Q: The target is the tRNA threonylcarbamoyladenosine biosynthesis protein TsaE from the Microgenomates group: MNKTFITHSAKQTQQIGRNIAASTLPGHPIVLMGDLGSGKTTFVQGFGSYFGFKRMTSPTYTFIKSYKVTSQISENTSYWINHIDLYRATTISDIHSLGVSDLLHDPLSWTLIEWPELILSLLPEKSTVIKFTQPNKNTRKIVVSHNQTI

The starting binder is a nanobody, numbered sequentially along its chain: QVQLVESGGGSVQAGGSLRLSCAASGKSILQLIMGWFRQAPGKEREGVAALRAVPAKTYYADSVKGRFTVSLDNAKNTVYLQMNSLKPEDTALYYCAATDNTDNLDTLLSNAEYWGQGTQVTVSA

This is the structural model for those sequences.
Amino acid sequence: MNKTFITHSAKQTQQIGRNIAASTLPGHPIVLMGDLGSGKTTFVQGFGSYFGFKRMTSPTYTFIKSYKVTSQISENTSYWINHIDLYRATTISDIHSLGVSDLLHDPLSWTLIEWPELILSLLPEKSTVIKFTQPNKNTRKIVVSHNQTI
Amino acid sequence: QVQLVESGGGSVQAGGSLRLSCAASGKSILQLIMGWFRQAPGKEREGVAALRAVPAKTYYADSVKGRFTVSLDNAKNTVYLQMNSLKPEDTALYYCAATDNTDNLDTLLSNAEYWGQGTQVTVSA
């Protein structure tokens, strides 16, 4: 089932990100597709704010940045947000050497992936695909799809 | 359709302990704020404790701080209230409650959406 959102401000786009964080279980990766300026970074900032992170930035040169989430579950169980940016990755071999496949299936992590085209075939069945477009300068279109079957 | 099933109430002498359990179904406790309310005879219902599992946040009423602890078991989708050093004034009907509006703990305390049936806790002098 697809849901489409039209936003007219960064704050509205951030709210979409916050709402997705609240409704997504760990172990269900989220992929972000769209060009520069289409709202992906603003969405990620909203997503992080649900967990108390005021600033999340794309790890374009390091590929992966992880954020430890506070939890009341157990001292021996830690939850994580993994922010992945594959813009500079050129081969699937690069992606395998980074360990991305393991993160896609980690039941203790919320994993956000920008520029996911090389790994679309690796996504778990319970993944969320979010497509960002910019119909005009002041408007963003955000399409959220769940339970994509390969 | 979140459903809450409570257990663990009973009678105990002052200074004793009890553990209440609240099993949730229909939604993961990771997507809920859950908590405990109590109502003594002739008094208004009051929030006792609340928990958001991730990101972590807890609330305790001043009257129970240091004596009561909320915890959870994610595998069982269950929240617990450990009540230690019980006093006669803790005697009340205890309710488990939840909301799926997880913005802050005040959403539970002011507007809980789901309620258990209640379990009686009686503390004798």

A: Every structure and binding outcome here is predicted by a model, not measured.

Q: The first mutant changes the binder's valine 54 to isoleucine in CDR2 and threonine 102 to arginine in CDR3. Val54 packs against the target's Phe51, Ser71, Tyr79 and Trp110, while Thr102 touches and hydrogen-bonds to its Tyr50. What happens?

A: It scores below the starting design, which remains the template. The model cannot place it reliably. Either larger side chain might crowd the interface.

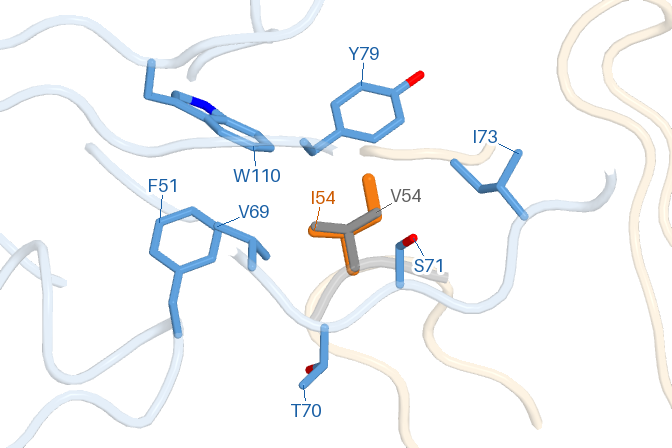
Valine 54 to isoleucine near the target's Phe51, Tyr79 and Trp110, with the old side chain gray, the new one orange and target residues blue. Only one of the repeated predictions is pictured each time, with dashes for its possible hydrogen bonds; a bond that most other predictions lack is treated as absent in the text.

Q: What about alanine 56 to leucine with lysine 57 to phenylalanine, both in CDR2? Ala56 lies against the target's Thr70, Ser71 and Gln72, its backbone hydrogen-bonded to Thr70. Lys57 only grazes Gln72.

A: Predicted affinity falls, and no dependable pose emerges. Leucine may not fit where the backbones meet, though either edit could be responsible.

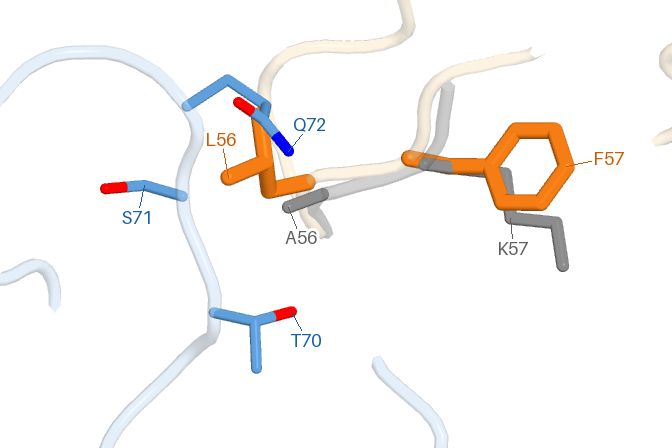
Alanine 56 to leucine and lysine 57 to phenylalanine, overlaid on the template's pose by the target's Thr70, Ser71 and Gln72.

Q: And alanine 53 to tyrosine? This CDR2 alanine shares a backbone hydrogen bond with the target's Gln72.

A: That is predicted to be harmful. The pose is uncertain, but a bulky ring could keep the backbones apart.

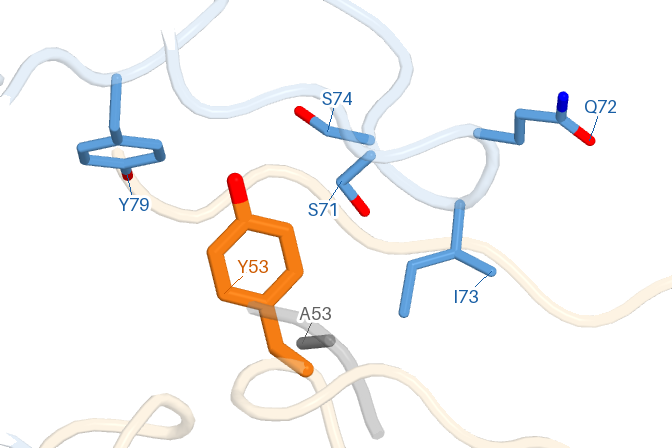
Alanine 53 to tyrosine near the target's Gln72, Ile73 and Tyr79.

Q: Suppose alanine 56 to valine comes alone, at that contact with the target's Thr70 through Gln72?

A: It is less likely to bind, by the model, and has no reliable placement. Even a small branched side chain seems too much here.

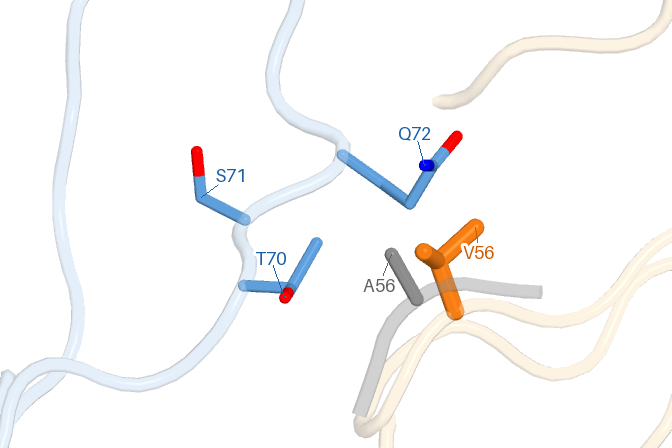
Alanine 56 to valine beside the target's Thr70, Ser71 and Gln72.

Q: In CDR1, Leu30 rests on the target's Pro26. How does leucine 30 to aspartate fare?

A: It scores below the template, without a trustworthy pose. Aspartate probably pays for shedding water beside a nonpolar ring that cannot compensate its charge.

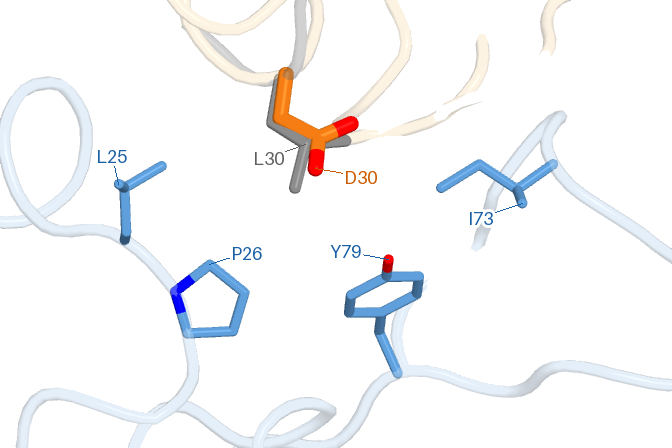
Leucine 30 to aspartate, overlaid on the template's pose near the target's Leu25 and Pro26.

Q: What of proline 55 to phenylalanine, where CDR2 meets the target's Tyr50 and Phe51?

A: Predicted affinity falls, and the binding mode is unresolved. Proline may supply both a compact nonpolar surface and a backbone restraint that shapes the loop.

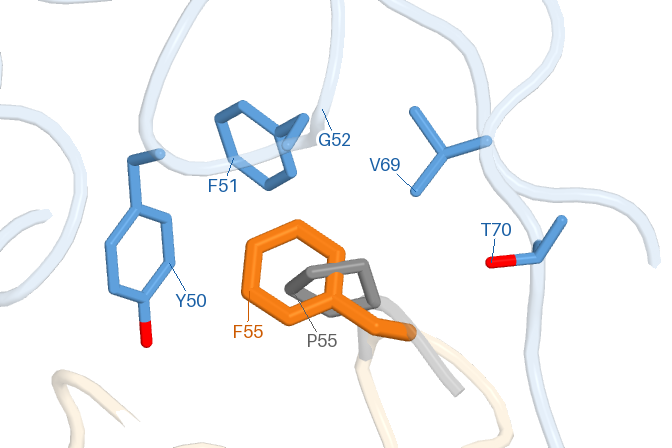
Proline 55 to phenylalanine, overlaid on the template's pose by the target's Tyr50 and Phe51.

Q: Gln31 in CDR1 hydrogen-bonds to the backbone of the target's Ser23 and touches its Leu25. What does glutamine 31 to leucine do?

A: Predicted affinity rises sharply, and this mutant becomes the template. Leu31 gives up the hydrogen bond and packs against Ser23 and Leu25. Elsewhere, the binder's Thr102 stops packing on Tyr50 but keeps its hydrogen bond. Burying nonpolar surface beside Leu25 seems worth more than the lost polar contact.

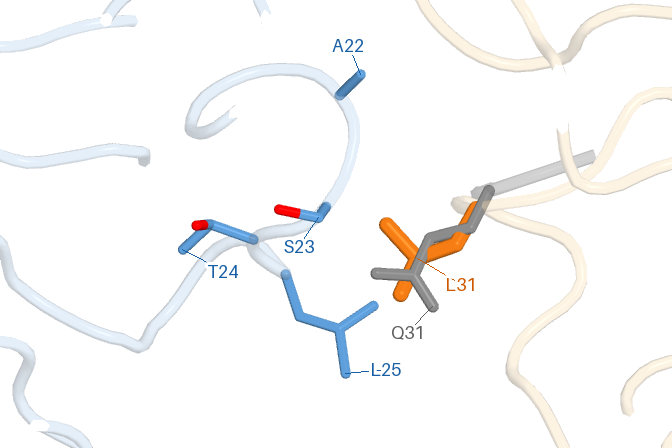
Glutamine 31 to leucine beside the target's Ser23 and Leu25.

Q: How about alanine 53 to glycine with threonine 58 to asparagine? Both CDR2 residues meet the target's Gln72, Ala53 by its backbone bond and Thr58 by packing.

A: The pair scores above the template, so both edits join Leu31 in the new one. Gly53 keeps the backbone bond, and Asn58 hydrogen-bonds to Gln72. Glycine may ease the fit, and asparagine's amide may suit glutamine's, but their contributions cannot be separated.

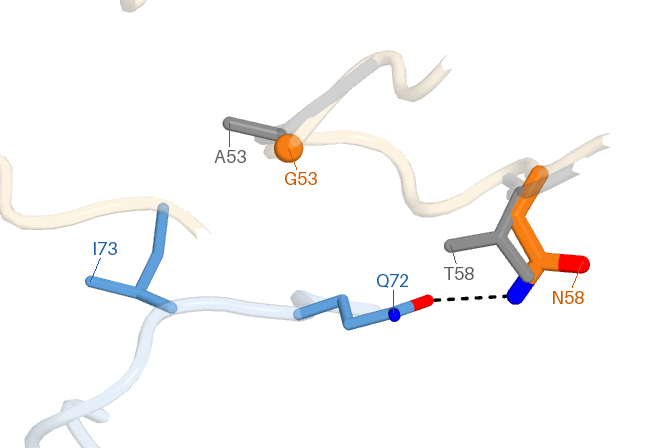
Alanine 53 to glycine and threonine 58 to asparagine near the target's Gln72 and Ile73.

Q: Then glycine 53 to serine, at that backbone bond to the target's Gln72?

A: This is predicted to be very harmful, and the template stays. The bond survives, and the binder's Lys57 gains a backbone bond to Gln72, so the contacts do not explain the loss. Perhaps the loop needs glycine's compactness or flexibility.

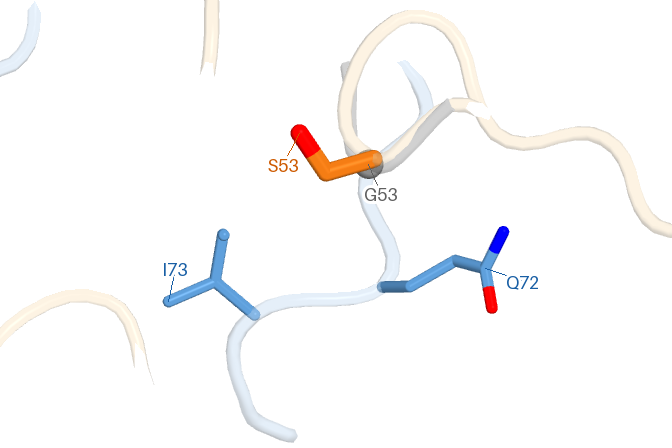
Glycine 53 to serine by the target's Gln72 and Ile73.

Q: Another mutant combines leucine 31 to tyrosine and threonine 102 to methionine. Leu31 touches the target's Ser23 and Leu25, and Thr102 hydrogen-bonds to its Tyr50. How does it compare?

A: It scores far below the template. Tyr31 packs on Leu25 and Pro26, while the binder's Leu30 loses both contacts. Met102 bonds to Tyr50 through its backbone. The binder's Arg52 now touches Tyr50, and both it and Lys57 gain backbone bonds to Gln72. Tyrosine may displace Leu30, though methionine could also contribute.

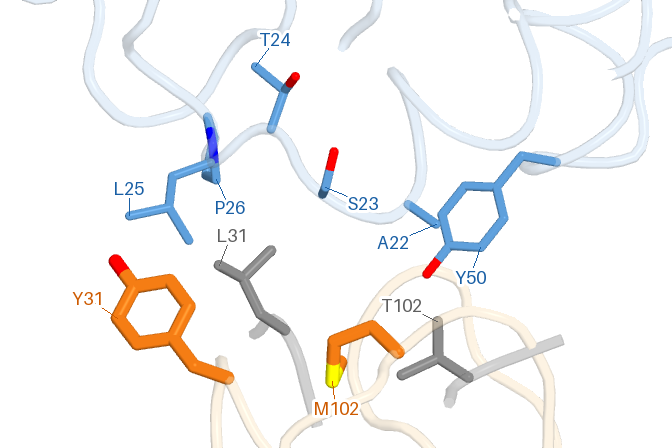
Leucine 31 to tyrosine and threonine 102 to methionine, with the target's Leu25, Pro26 and Tyr50.

Q: Ser28 in CDR1 touches the target's Leu25. What comes of serine 28 to tryptophan?

A: Predicted affinity drops steeply. Trp28 still touches Leu25 and finds no new partner. The contacts offer no clear cause, though much of the ring may remain exposed.

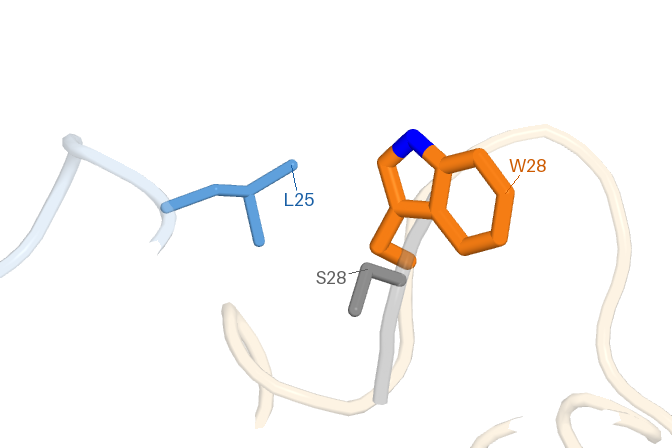
Serine 28 to tryptophan next to the target's Leu25.

Q: And valine 54 to leucine? In the current template, Val54 nestles among the target's Val69, Ser71, Tyr79 and Trp110.

A: By the model, it is much less likely to bind. Leu54 keeps only Ser71 and Tyr79. The binder's Leu30 loses Pro26, while its Val70 gains a backbone bond to the target's Gln72. The longer side chain probably seats poorly and shifts the nanobody.

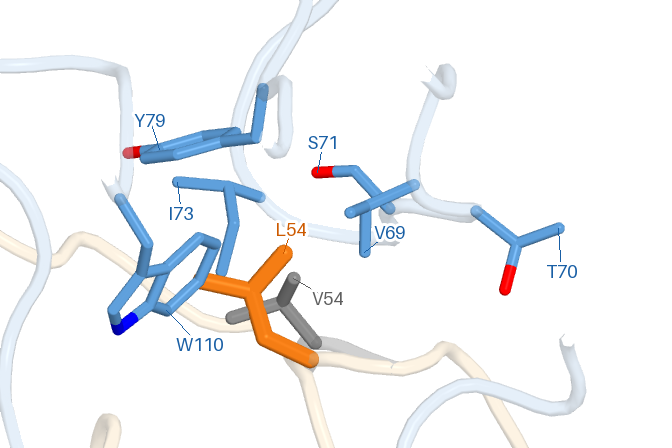
Valine 54 to leucine among the target's Val69, Ser71, Tyr79 and Trp110.

Q: What about glycine 53 to arginine, again at the backbone bond with the target's Gln72?

A: It scores far below the template and has no convincing pose. As with tyrosine and serine, there may be too little room.

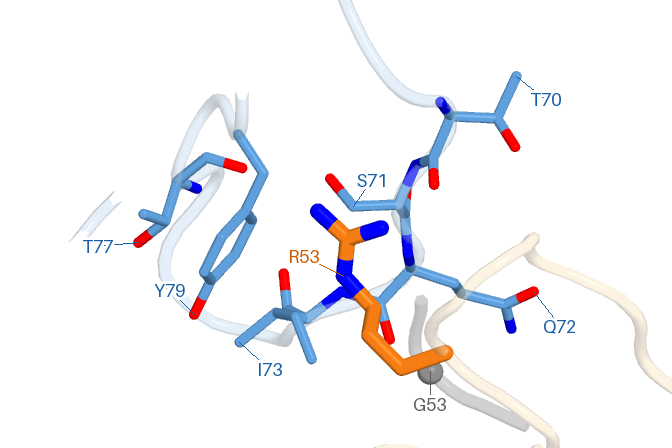
Glycine 53 to arginine, overlaid on the template's pose near the target's Gln72, Ile73 and Tyr79.

Q: Leu51 in CDR2 leans on the target's Gln72. Does leucine 51 to methionine matter?

A: It is predicted to be harmful. Met51 still packs there, and the binder's Arg52 and Lys57 gain backbone bonds to Gln72. The contacts leave the decline unexplained, although methionine's flexibility might carry a cost.

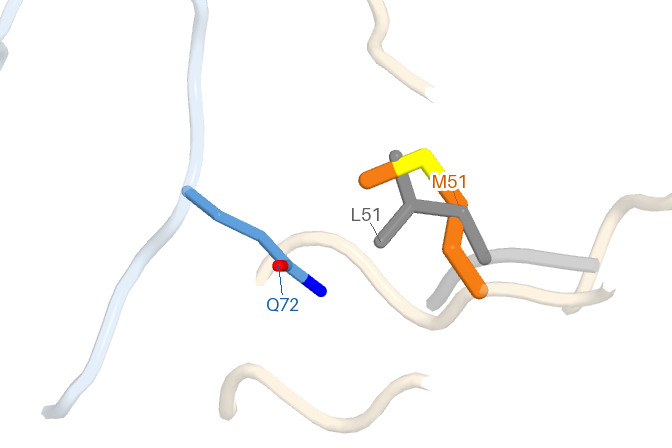
Leucine 51 to methionine beside the target's Gln72.

Q: Take leucine 31 to phenylalanine with glycine 53 to arginine, at the contacts with the target's Ser23 and Leu25 and its Gln72 backbone. What then?

A: Predicted affinity falls a long way, and the pose is uncertain. Arg53 alone already scores far below the template, so this says little about Phe31.

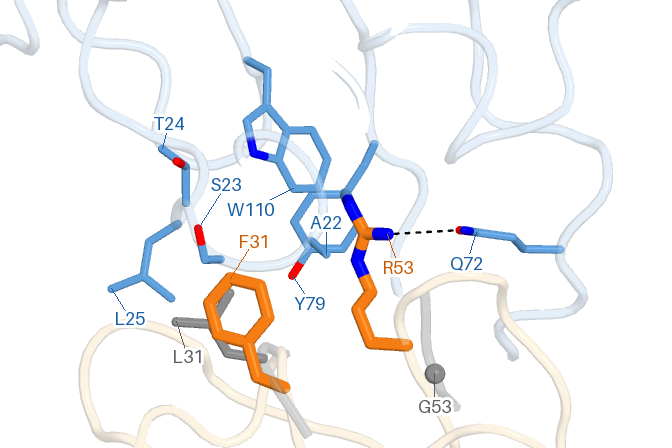
Leucine 31 to phenylalanine and glycine 53 to arginine, with the target's Ser23, Leu25 and Gln72.

Q: And serine 28 to isoleucine with threonine 102 to phenylalanine? Ser28 touches the target's Leu25, and Thr102 hydrogen-bonds to its Tyr50.

A: This mutant is much less likely to bind, by the model, which cannot settle on a placement. Each edit swaps a small hydroxyl-bearing side chain for a larger nonpolar one, and either could be the cause.

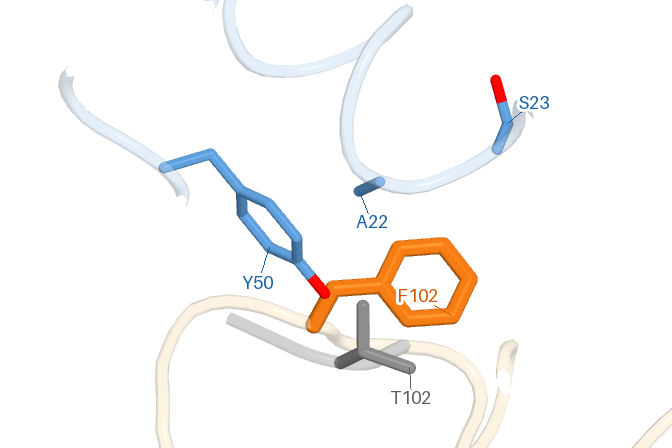
Threonine 102 to phenylalanine near the target's Ala22, Ser23 and Tyr50.

Q: How does leucine 31 to isoleucine fare alongside leucine 51 to tyrosine? Leu31 packs on the target's Ser23 and Leu25, and Leu51 on its Gln72.

A: The combination is predicted to be very harmful. Ile31 keeps both contacts, but Tyr51 hardly meets Gln72, and the binder's Thr102 loses its bond to Tyr50. A poorly fitting ring could explain this, as could isoleucine's different branching.

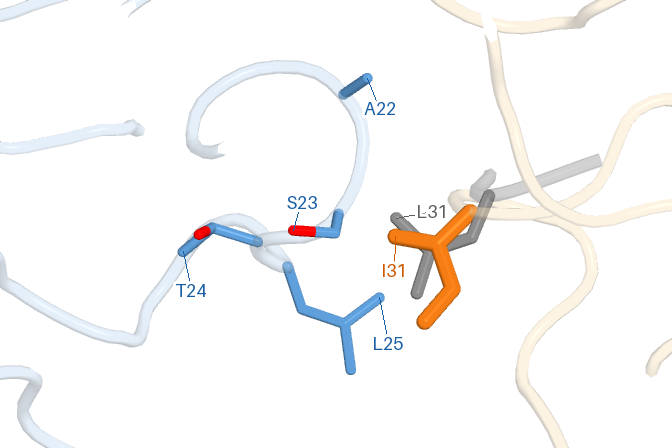
Leucine 31 to isoleucine by the target's Ser23 and Leu25.

Q: Which design comes out best overall?

A: The one carrying glutamine 31 to leucine, alanine 53 to glycine and threonine 58 to asparagine. It scores far above the start, with moderate confidence in its predicted interface.

Its sequence is: QVQLVESGGGSVQAGGSLRLSCAASGKSILLLIMGWFRQAPGKEREGVAALRGVPAKNYYADSVKGRFTVSLDNAKNTVYLQMNSLKPEDTALYYCAATDNTDNLDTLLSNAEYWGQGTQVTVSA

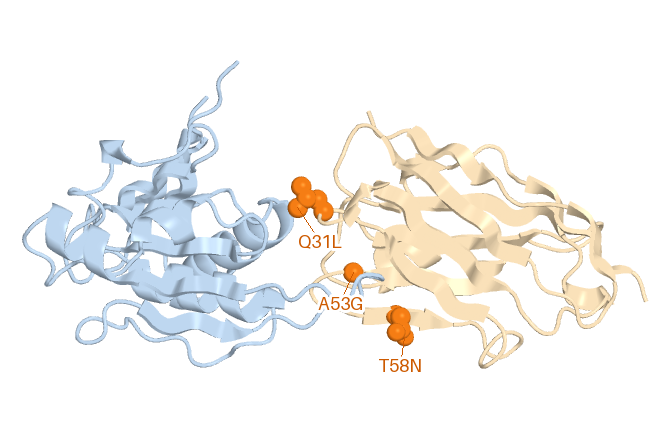
The whole final complex, with the target pale blue, the binder pale orange and side chains that differ from the start as orange spheres.

Q: What does this target want from a binder?

A: The predictions favor a compact CDR2 fitted against the target's loop from Val69 to Gln72. The binder's Gly53 and Ala56 make backbone bonds, Val54 reaches Val69, Tyr79 and Trp110, and Pro55 meets Tyr50 and Phe51. The target's Gln72 takes packing from Leu51 and a hydrogen bond from Asn58.

In CDR1, they favor leucines at 30 and 31 against the target's Leu25 and Pro26 patch, with a small serine at 28. Leu31 is the clearest single gain.

In CDR3, Thr102 hydrogen-bonds to the target's Tyr50 and Asp103 forms a salt bridge with its Arg18. The framework's Leu72 packs on the target's Ile73 and bonds to its Ser74. None of these three is changed alone, so their importance is less certain.

The predictions disfavor added bulk at binder positions 28 and 53 through 56, aspartate at 30 and methionine at 51. Extra hydrogen bonds to Gln72 do not guarantee a gain, and close fit appears to matter more.